Side-chain swaps in a minibinder against an inner membrane protein

The target was an inner membrane protein, possibly a single domain of it.

Target sequence: MADFSYNSDLNGGSLMVRESRVVADLLLNNATASEWHQAIQIDNLLQKRSPATAKRNAQAIRKRLELIAPEFWRALRDGDDQLATQVAFYAALERNLLLVEFIESVVRDAYITQANQLASYQWLEFLEDRTHKDESISTWQDATKKKMGQVVFRMLIEAGYMQNNRNLQLQKVLLRPEMKVMLEDSYKQRIIDCMEVSLRTG

Starting binder sequence: DEDEEYERLYEELFDLVFEFADLLEDTEEATEEDISSVFGAILDVLREGDDELFDELKELFESVDDVLYDRIFSRIEAAR

A model of the two together, with the target as the first chain:
């Protein structure tokens, strides 16, 4: 097996929920490479200013969604905004172990201690601590580490765990019953624990 | 209301700054026109915003490599 290293692609954007619905549809239809190109770069279904941006965003979303089962793609495509957001967040968790571990430690501790908010330095301290598992983190540029933290905080805001960028106040998030059933049926207890982090008490 | 408008502008700014960074890193498909368009959109958002939004722009750009940032302004000036 390859040596362990964290996935570092948390620097490529937010949850992109609306865009993720488009990508989910392409996956459900078993779109060919030509159909992907037509939808993303020619028809501009993601509605981006540049075909290059559309391609990058579609690839990032596809990498997340390919890690989860097709019933989640259907929920993402067809569900309301809350359900779609929770599926997109789940896919991001499956893609990025750093995000999972940040939630299991820093975010969880903040809820248990009833902290008012999270602070951006906590992401950087978290990364420094993770060097014991992946020493290559110490070689990442400071800009890269900061960019990842901004993406993580944006994802947490989008998923409802924090109020907004001006007020990083922690909020309670209720997992949709249909989302929880699908995760239970998929044996994803670690994910359920992450997504229900706001409901834990001491 | 004003808080909702501020958050909408912030979210647009966030997306634009990260698109800007992505275009800088895409040496094969990004064009000067794409980069200039995104930079112009950033300026438009700043015109609608206030000093607080400008401060957020500075924080967002701390996540973008300073060399890449300088290259973008140079290329946009050349495209004018």
């Amino acid at each position: 097996m390859a040596d362990f290293s964290y996935n570092s692609d948390l620097n490529g954007g937010s949850l992109m929920v609306r865009e993720s619905r488009v990508v989910a549809d392409l996956l459900l239809n078993n779109a060919t490479a030509s159909e992907w190109h037509q939808a993303i770069q020619i028809d501009n279904l993601l509605q981006k200013r540049s075909p290059a941006t559309a391609k990058r965003n579609a690839q990032a979303i596809r990498k997340r969604l390919e890690l989860i089962a097709p019933e989640f793609w259907r929920a993402l495509r067809d569900g309301d905004d809350q359900l779609a957001t929770q599926v997109a967040f789940y896919a991001a968790l499956e893609r990025n172990l750093l995000l999972v571990e940040f939630i299991e430690s820093v975010v969880r501790d903040a809820y248990i201690t009833q902290a008012n908010q999270l602070a951006s330095y906590q992401w950087l301290e978290f990364l420094e601590d993770r060097t014991h598992k992946d020493e290559s983190i110490s070689t990442w540029q400071d800009a890269t580490k900061k960019k990842m933290g901004q993406v993580v905080f944006r994802m947490l805001i989008e998923a409802g765990y924090m109020q907004n960028n001006r007020n990083l106040q922690l909020q309670k998030v209720l997992l949709r019953p249909e989302m929880k059933v699908m995760l239970e049926d998929s044996y994803k207890q670690r994910i359920i624990d992450c997504m229900e982090v706001s409901l834990r008490t001491g | 209301d004003e808080d909702e408008e501020y958050e909408r502008l912030y979210e647009e700014l966030f997306d634009l700054v990260f698109e800007f960074a992505d275009l800088l890193e895409d040496t094969e498909e990004a064009t000067e026109e794409d980069i200039s368009s995104v930079f112009g959109a950033i300026l438009d958002v700043l015109r609608e915003g206030d000093d607080e939004l400008f401060d957020e722009l500075k924080e967002l750009f701390e996540s973008v490599d300073d060399v890449l940032y300088d290259r973008i302004f140079s290329r946009i000036e050349a495209a004018r």

Every structure and binding effect described here was predicted by computation, not measured.

1. Scored Val38Glu. Predicted verdict: gain. In the binder's second helix, Val38 had rested against target Arg49, whereas the glutamate only grazed Arg49 and Thr53. Binder Glu19 gained a salt bridge to target Lys48 and a hydrogen bond to Asn57, while binder Asp34 lost its hydrogen bond to target Ser50. An acid may have suited this basic neighbourhood, though it formed no salt bridge itself. The variant became the incumbent, the design to beat.

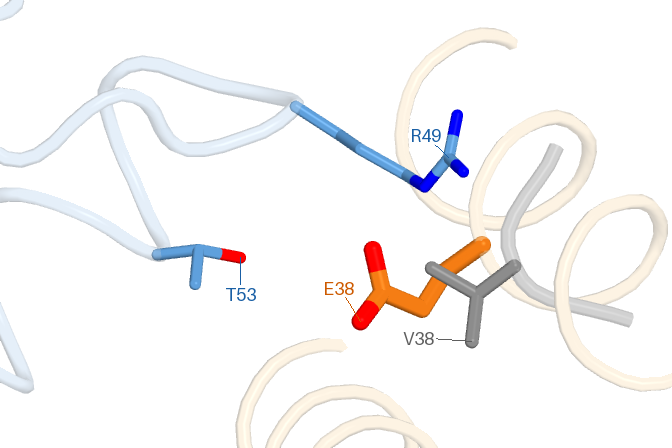
Val38Glu beside target Arg49 and Thr53, with the old side chain gray, the new one orange and target residues blue. Only one of the repeated predictions is pictured each time, with dashes for its possible hydrogen bonds; the text follows the consensus of the predictions, so the two can differ.

2. Glu11Lys appeared inconsequential for predicted binding. On the binder's first helix, Glu11 had lain against target Arg154; the lysine instead paired with target Glu158. Binder Glu7 picked up a salt bridge to Arg154 as binder Asp15 lost its own. The charge reversal seemed to trade one set of pairings for another, and it was not kept.

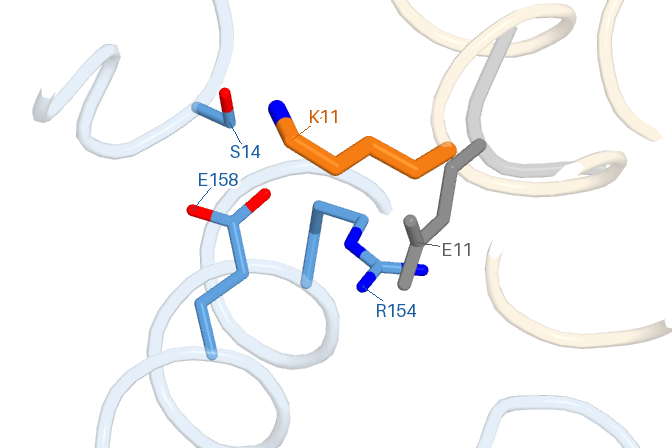
Glu11Lys with target Ser14, Arg154 and Glu158.

3. Predicted binding of the target improved after Phe14Gln. The first-helix phenylalanine had touched target Gln150, Val151 and Arg154, and the glutamine replaced those contacts with a hydrogen bond to Arg154. Binder Glu7 also gained hydrogen bonds to target Asn165, although binder Glu19 lost its bond to target Asn57. An amide can accept a hydrogen bond from arginine, which probably suited this largely polar spot better than a ring did. The swap joined Val38Glu in the incumbent.

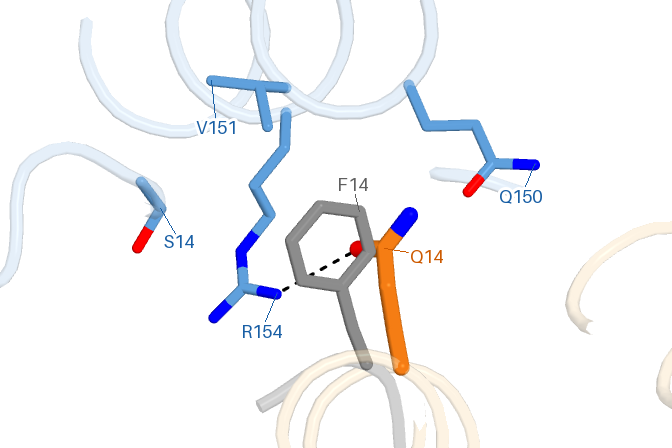
Phe14Gln with target Ser14, Gln150, Val151 and Arg154.

4. Logged Leu60Phe. Predicted affinity for the target: much worse. Leu60, in the binder's third helix, had only brushed target Gln150, and the phenylalanine pressed against it. Despite some new contacts elsewhere, binder Asp3 and Glu7 lost their bonds to target Arg166, and binder Phe18 came off target Val151. The ring may have been too bulky to fit without disturbing the first helix. Leu60 stayed.

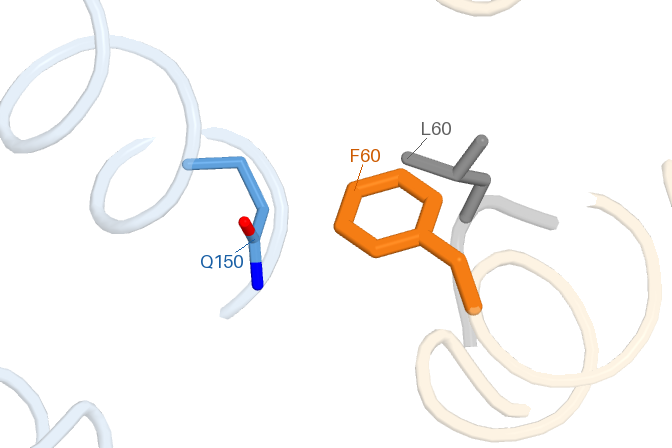
Leu60Phe beside target Gln150.

5. Scored Glu29Ile. Predicted verdict: heavy loss. From the loop after the binder's first helix, Glu29 had touched target Ala52 and formed a salt bridge with Lys55. The variant could not be placed on the target with confidence, so its contacts could not be read. Isoleucine cannot pair with lysine, which suggested that the loop's charge helped anchor the binder. The incumbent stood.

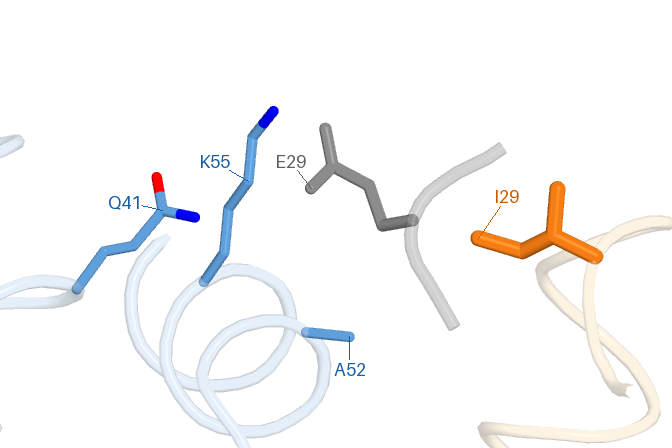
Glu29Ile, with the variant laid onto the earlier design's pose, near target Gln41, Ala52 and Lys55.

6. Tyr6His appeared detrimental to predicted binding. Both rings, near the start of the binder's first helix, lay against target Arg166. With histidine, however, binder Glu7 lost hydrogen bonds to target Asn165 and the Arg166 backbone, and binder Glu62 left target Lys146. Tyrosine's larger, electron-rich ring was plausibly the better partner for arginine, and it was retained.

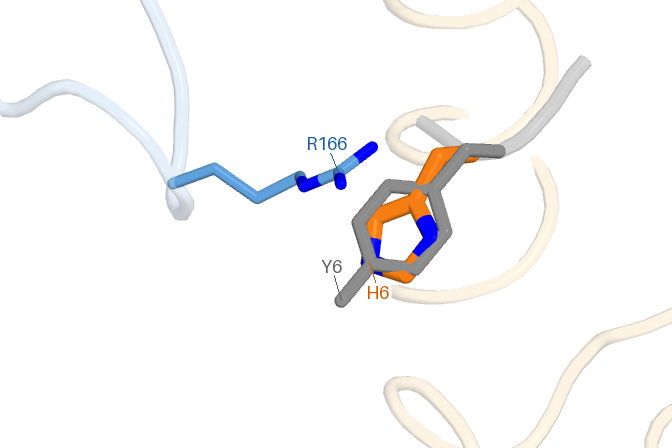
Tyr6His against target Arg166.

7. Predicted binding deteriorated sharply after Ala30Met. This binder loop alanine had just reached target Ala52, whereas the methionine found no lasting partner. The only other loss was binder Glu62's contact with target Lys146, too little to explain the size of the drop. A long side chain may have unsettled the loop that presented Glu29. The swap was dropped.

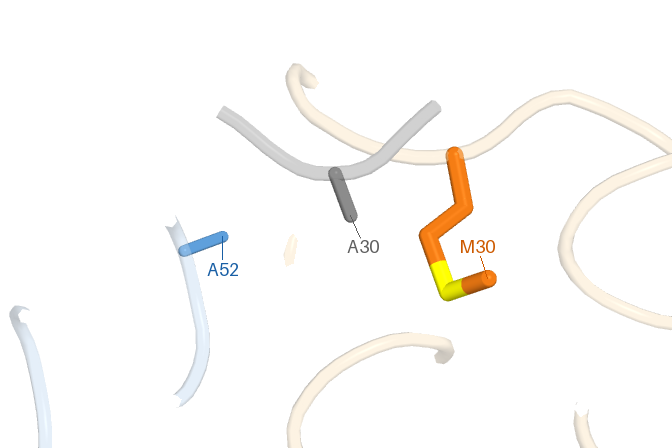
Ala30Met near target Ala52.

8. Logged Phe18Gln. Predicted affinity for the target: worse. In the binder's first helix, Phe18 had covered target Lys147, Gln150 and Val151. The glutamine hydrogen-bonded to Lys147 and touched target Arg56, but the binder shifted. Its Glu7 lost hydrogen bonds to target Asn165 and Arg166, and its Glu11 came close to the like-charged target Glu158. The exchange that had helped at position 14 apparently removed a nonpolar support here, so Phe18 stayed.

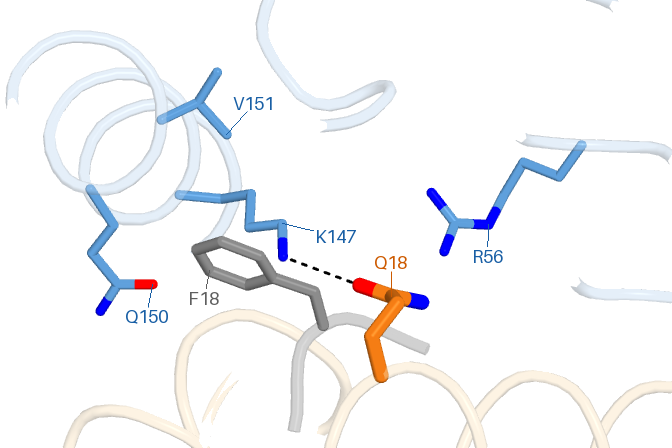
Phe18Gln with target Arg56, Lys147, Gln150 and Val151.

9. Scored Leu16Phe. Predicted verdict: large loss. Leu16, on the binder's first helix, had made only glancing contact with target Arg49, and the phenylalanine held no contact at all. Binder Glu29, Glu59 and Glu62 lost contacts with target Ala52, Gln150 and Lys146 respectively, while binder Gln14 and Asp65 gained others. These scattered changes offered no clear cause, though the ring may have crowded the binder's own helices. The incumbent was unchanged.

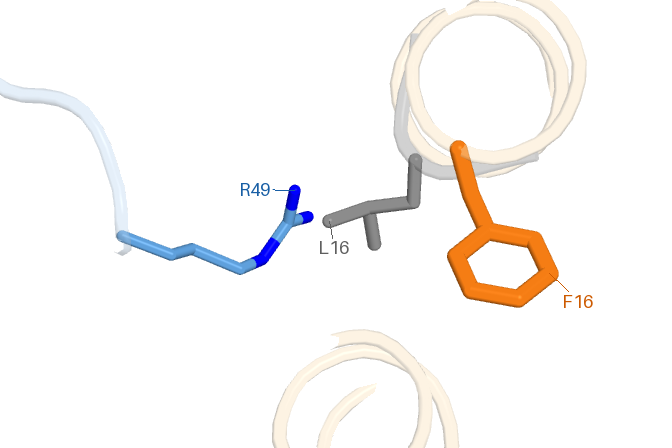
Leu16Phe near target Arg49.

10. Glu7Asp/Leu23His, both in the binder's first helix, appeared harmful to predicted binding. The shorter Asp7 kept the glutamate's contacts with target Asn164 and Asn165 but lost its hydrogen bond to the Arg166 backbone. Leu23 had skimmed target Ser50, Ala52 and Thr53, none of which the histidine held. Binder Glu19 also lost its salt bridge to target Lys48. Either swap could have been responsible, and neither was carried forward.

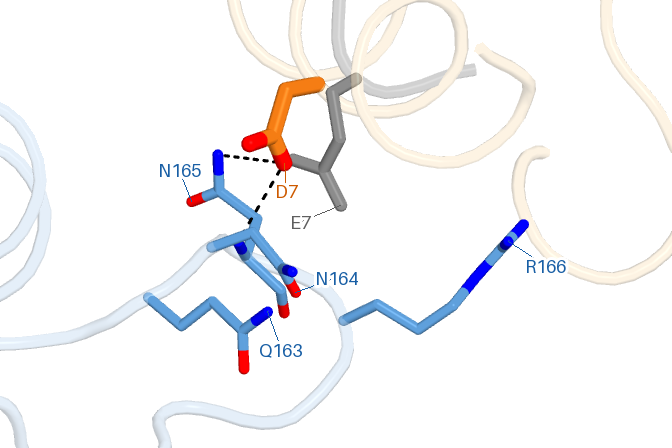
Glu7Asp with target Gln163, Asn164, Asn165 and Arg166.

11. Predicted binding fell steeply after Asp3Tyr. At the start of the binder's first helix, Asp3 had formed a salt bridge with target Arg166. The tyrosine lay against that arginine and hydrogen-bonded to target Asn164, but it carried no charge. The new contacts seemed a poor substitute for the ion pair, and Asp3 was kept.

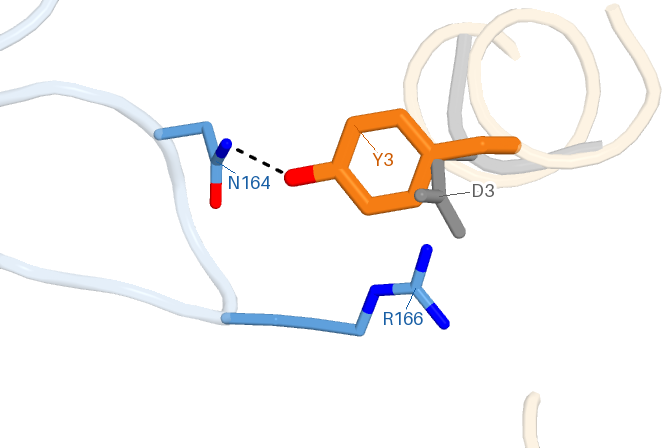
Asp3Tyr with target Asn164 and Arg166.

12. Logged Glu11Phe. Predicted affinity for the target: improved. Where the first-helix glutamate had touched only target Arg154, the ring spread across Arg154, Ile157 and Asn165. Binder Asp22 gained a salt bridge to target Arg56 and binder Glu29 a hydrogen bond to target Gln41, although binder Glu7 lost some bonds to the target's Asn165 and Arg166. Since lysine here had made little difference, covering nonpolar surface probably mattered more than the sign of the charge. This variant became the incumbent.

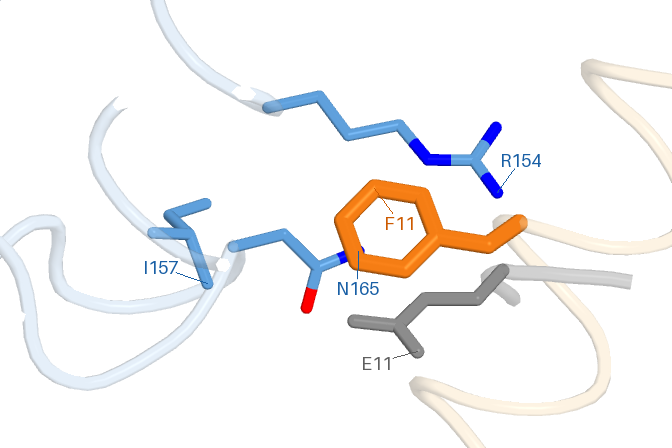
Glu11Phe against target Arg154, Ile157 and Asn165.

13. Scored Glu29Pro. Predicted verdict: severe loss. The binder's loop glutamate had hydrogen-bonded to target Gln41, touched Ala52 and paired with Lys55. Proline kept none of this, and new contacts from binder Tyr6 and Glu7 to target Asn165 did not compensate. Proline also restricts the backbone, but the similar result with isoleucine pointed to the missing acid as the shared cause. Glu29 stayed.

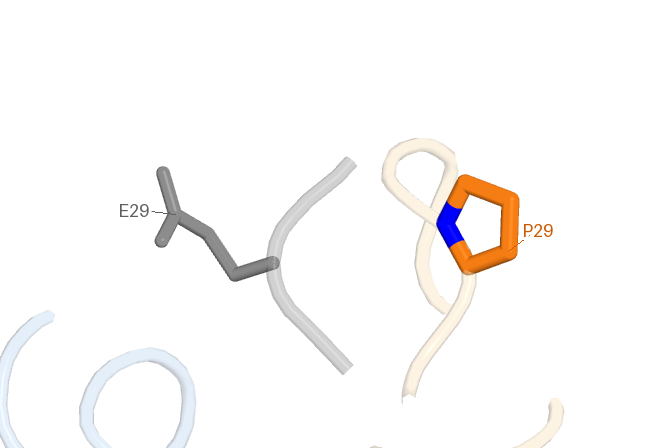
Glu29Pro, with the old binder laid onto the new pose and no target residue close enough to be drawn.

14. Val64Gly appeared to make little difference to predicted binding. In the binder's third helix, the valine had grazed target Ala143 and Lys147, and the glycine was similarly marginal beside Asp142 and Lys146. Binder Ser63 lost its contacts with target Lys146, Lys147 and Gln150. Meanwhile, binder Gln14 gained a hydrogen bond to Gln150 and binder Asp22 a salt bridge to Lys147, perhaps offsetting the loss. The incumbent kept its valine.

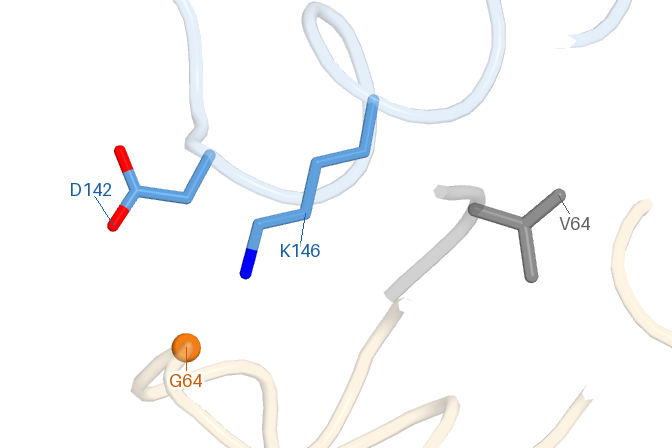
Val64Gly, with the old binder laid onto the new pose, near target Asp142 and Lys146.

15. Predicted binding deteriorated after Glu29Asp/Ser63Asp. In the binder's loop, Asp29 preserved the salt bridge to target Lys55 and the contact with Ala52, but lost the hydrogen bond to Gln41. In the third helix, Asp63 kept the serine's contacts with target Lys146 and Gln150, lost the one with Lys147, and formed no salt bridge with either lysine. Shorter reach at 29 may have contributed, but the two effects could not be separated. Both swaps were discarded.

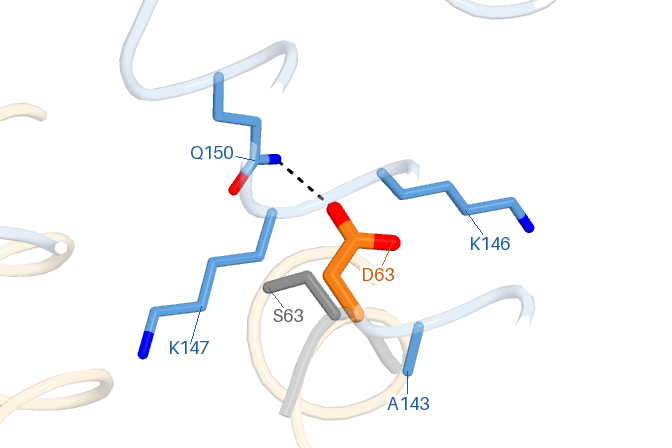
Ser63Asp with target Ala143, Lys146, Lys147 and Gln150.

16. Logged Leu60Ile. Predicted affinity for the target: maintained. Like leucine, the third-helix isoleucine only brushed target Gln150, and the sole addition was a contact between binder Glu7 and target Asn165. Set beside the phenylalanine variant, this suggested that the position tolerated a change of shape at equal size, but not a bulky ring. The incumbent stood.

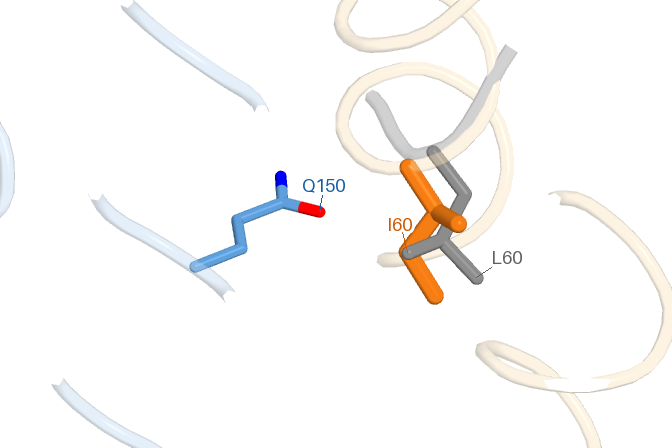
Leu60Ile beside target Gln150.

17. Scored Glu7Gln/Ile72Val. Predicted verdict: gain. On the binder's first helix, Gln7 kept the glutamate's contact with target Asn164 and its hydrogen bond to the Asn165 backbone, and it also settled against Asn165. Position 72, in the binder's fourth helix, stayed clear of the target with either residue. A neutral amide plausibly suited the asparagine-rich target loop, but neither swap was tried alone, so the credit belonged to the pair. Both were carried forward.

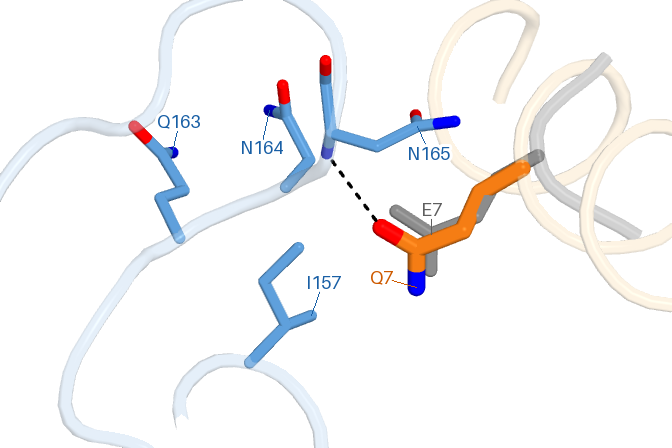
Glu7Gln with target Ile157, Gln163, Asn164 and Asn165.

That variant was the best overall, carrying Glu7Gln/Glu11Phe/Phe14Gln/Val38Glu/Ile72Val. It was predicted to bind far better than the starting design, with a confidently modelled interface.

Final binder sequence: DEDEEYQRLYFELQDLVFEFADLLEDTEEATEEDISSEFGAILDVLREGDDELFDELKELFESVDDVLYDRVFSRIEAAR

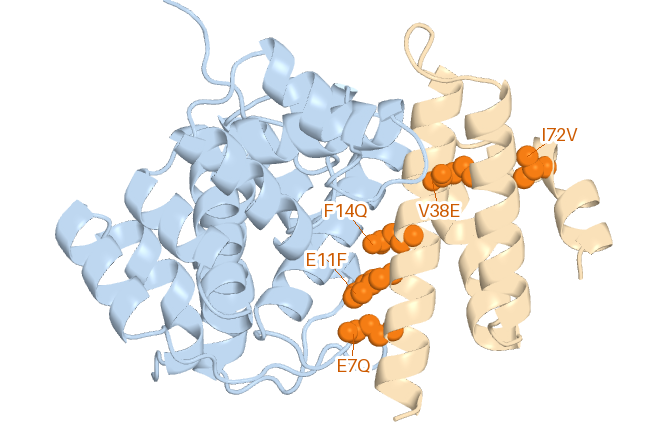
The final complex, with the target pale blue, the binder pale orange and the side chains that differ from the start as orange spheres.

Against this basic and largely polar target face, the predictions favored acids at the two ends of the interface: binder Asp3 against target Arg166, and binder Glu29 against target Lys55 and Gln41. Uncharged replacements at either position brought large predicted losses. Binder Asp15, Asp22 and Glu52 supplied further salt bridges, to target Arg154, Arg56 and Arg166 respectively, but were never swapped. Glutamate was also preferred to valine at binder position 38, near target Arg49.

Along the binder's first helix, the predictions favored aromatic rings at particular sites: Tyr6 on target Arg166, Phe11 over Arg154, Ile157 and Asn165, and Phe18 on Lys147. Between the two phenylalanines, position 14 did better as a glutamine hydrogen-bonded to target Arg154. Glutamine also appeared suitable at binder position 7, beside target Asn164 and Asn165, though it was tried only together with Ile72Val.

The predictions disfavored adding bulk at binder Leu16, Ala30 and Leu60, where the original side chains hardly reached the target and each enlargement was costly. They also disfavored both paired swaps that shortened a contacting glutamate to aspartate, without showing which swap was at fault.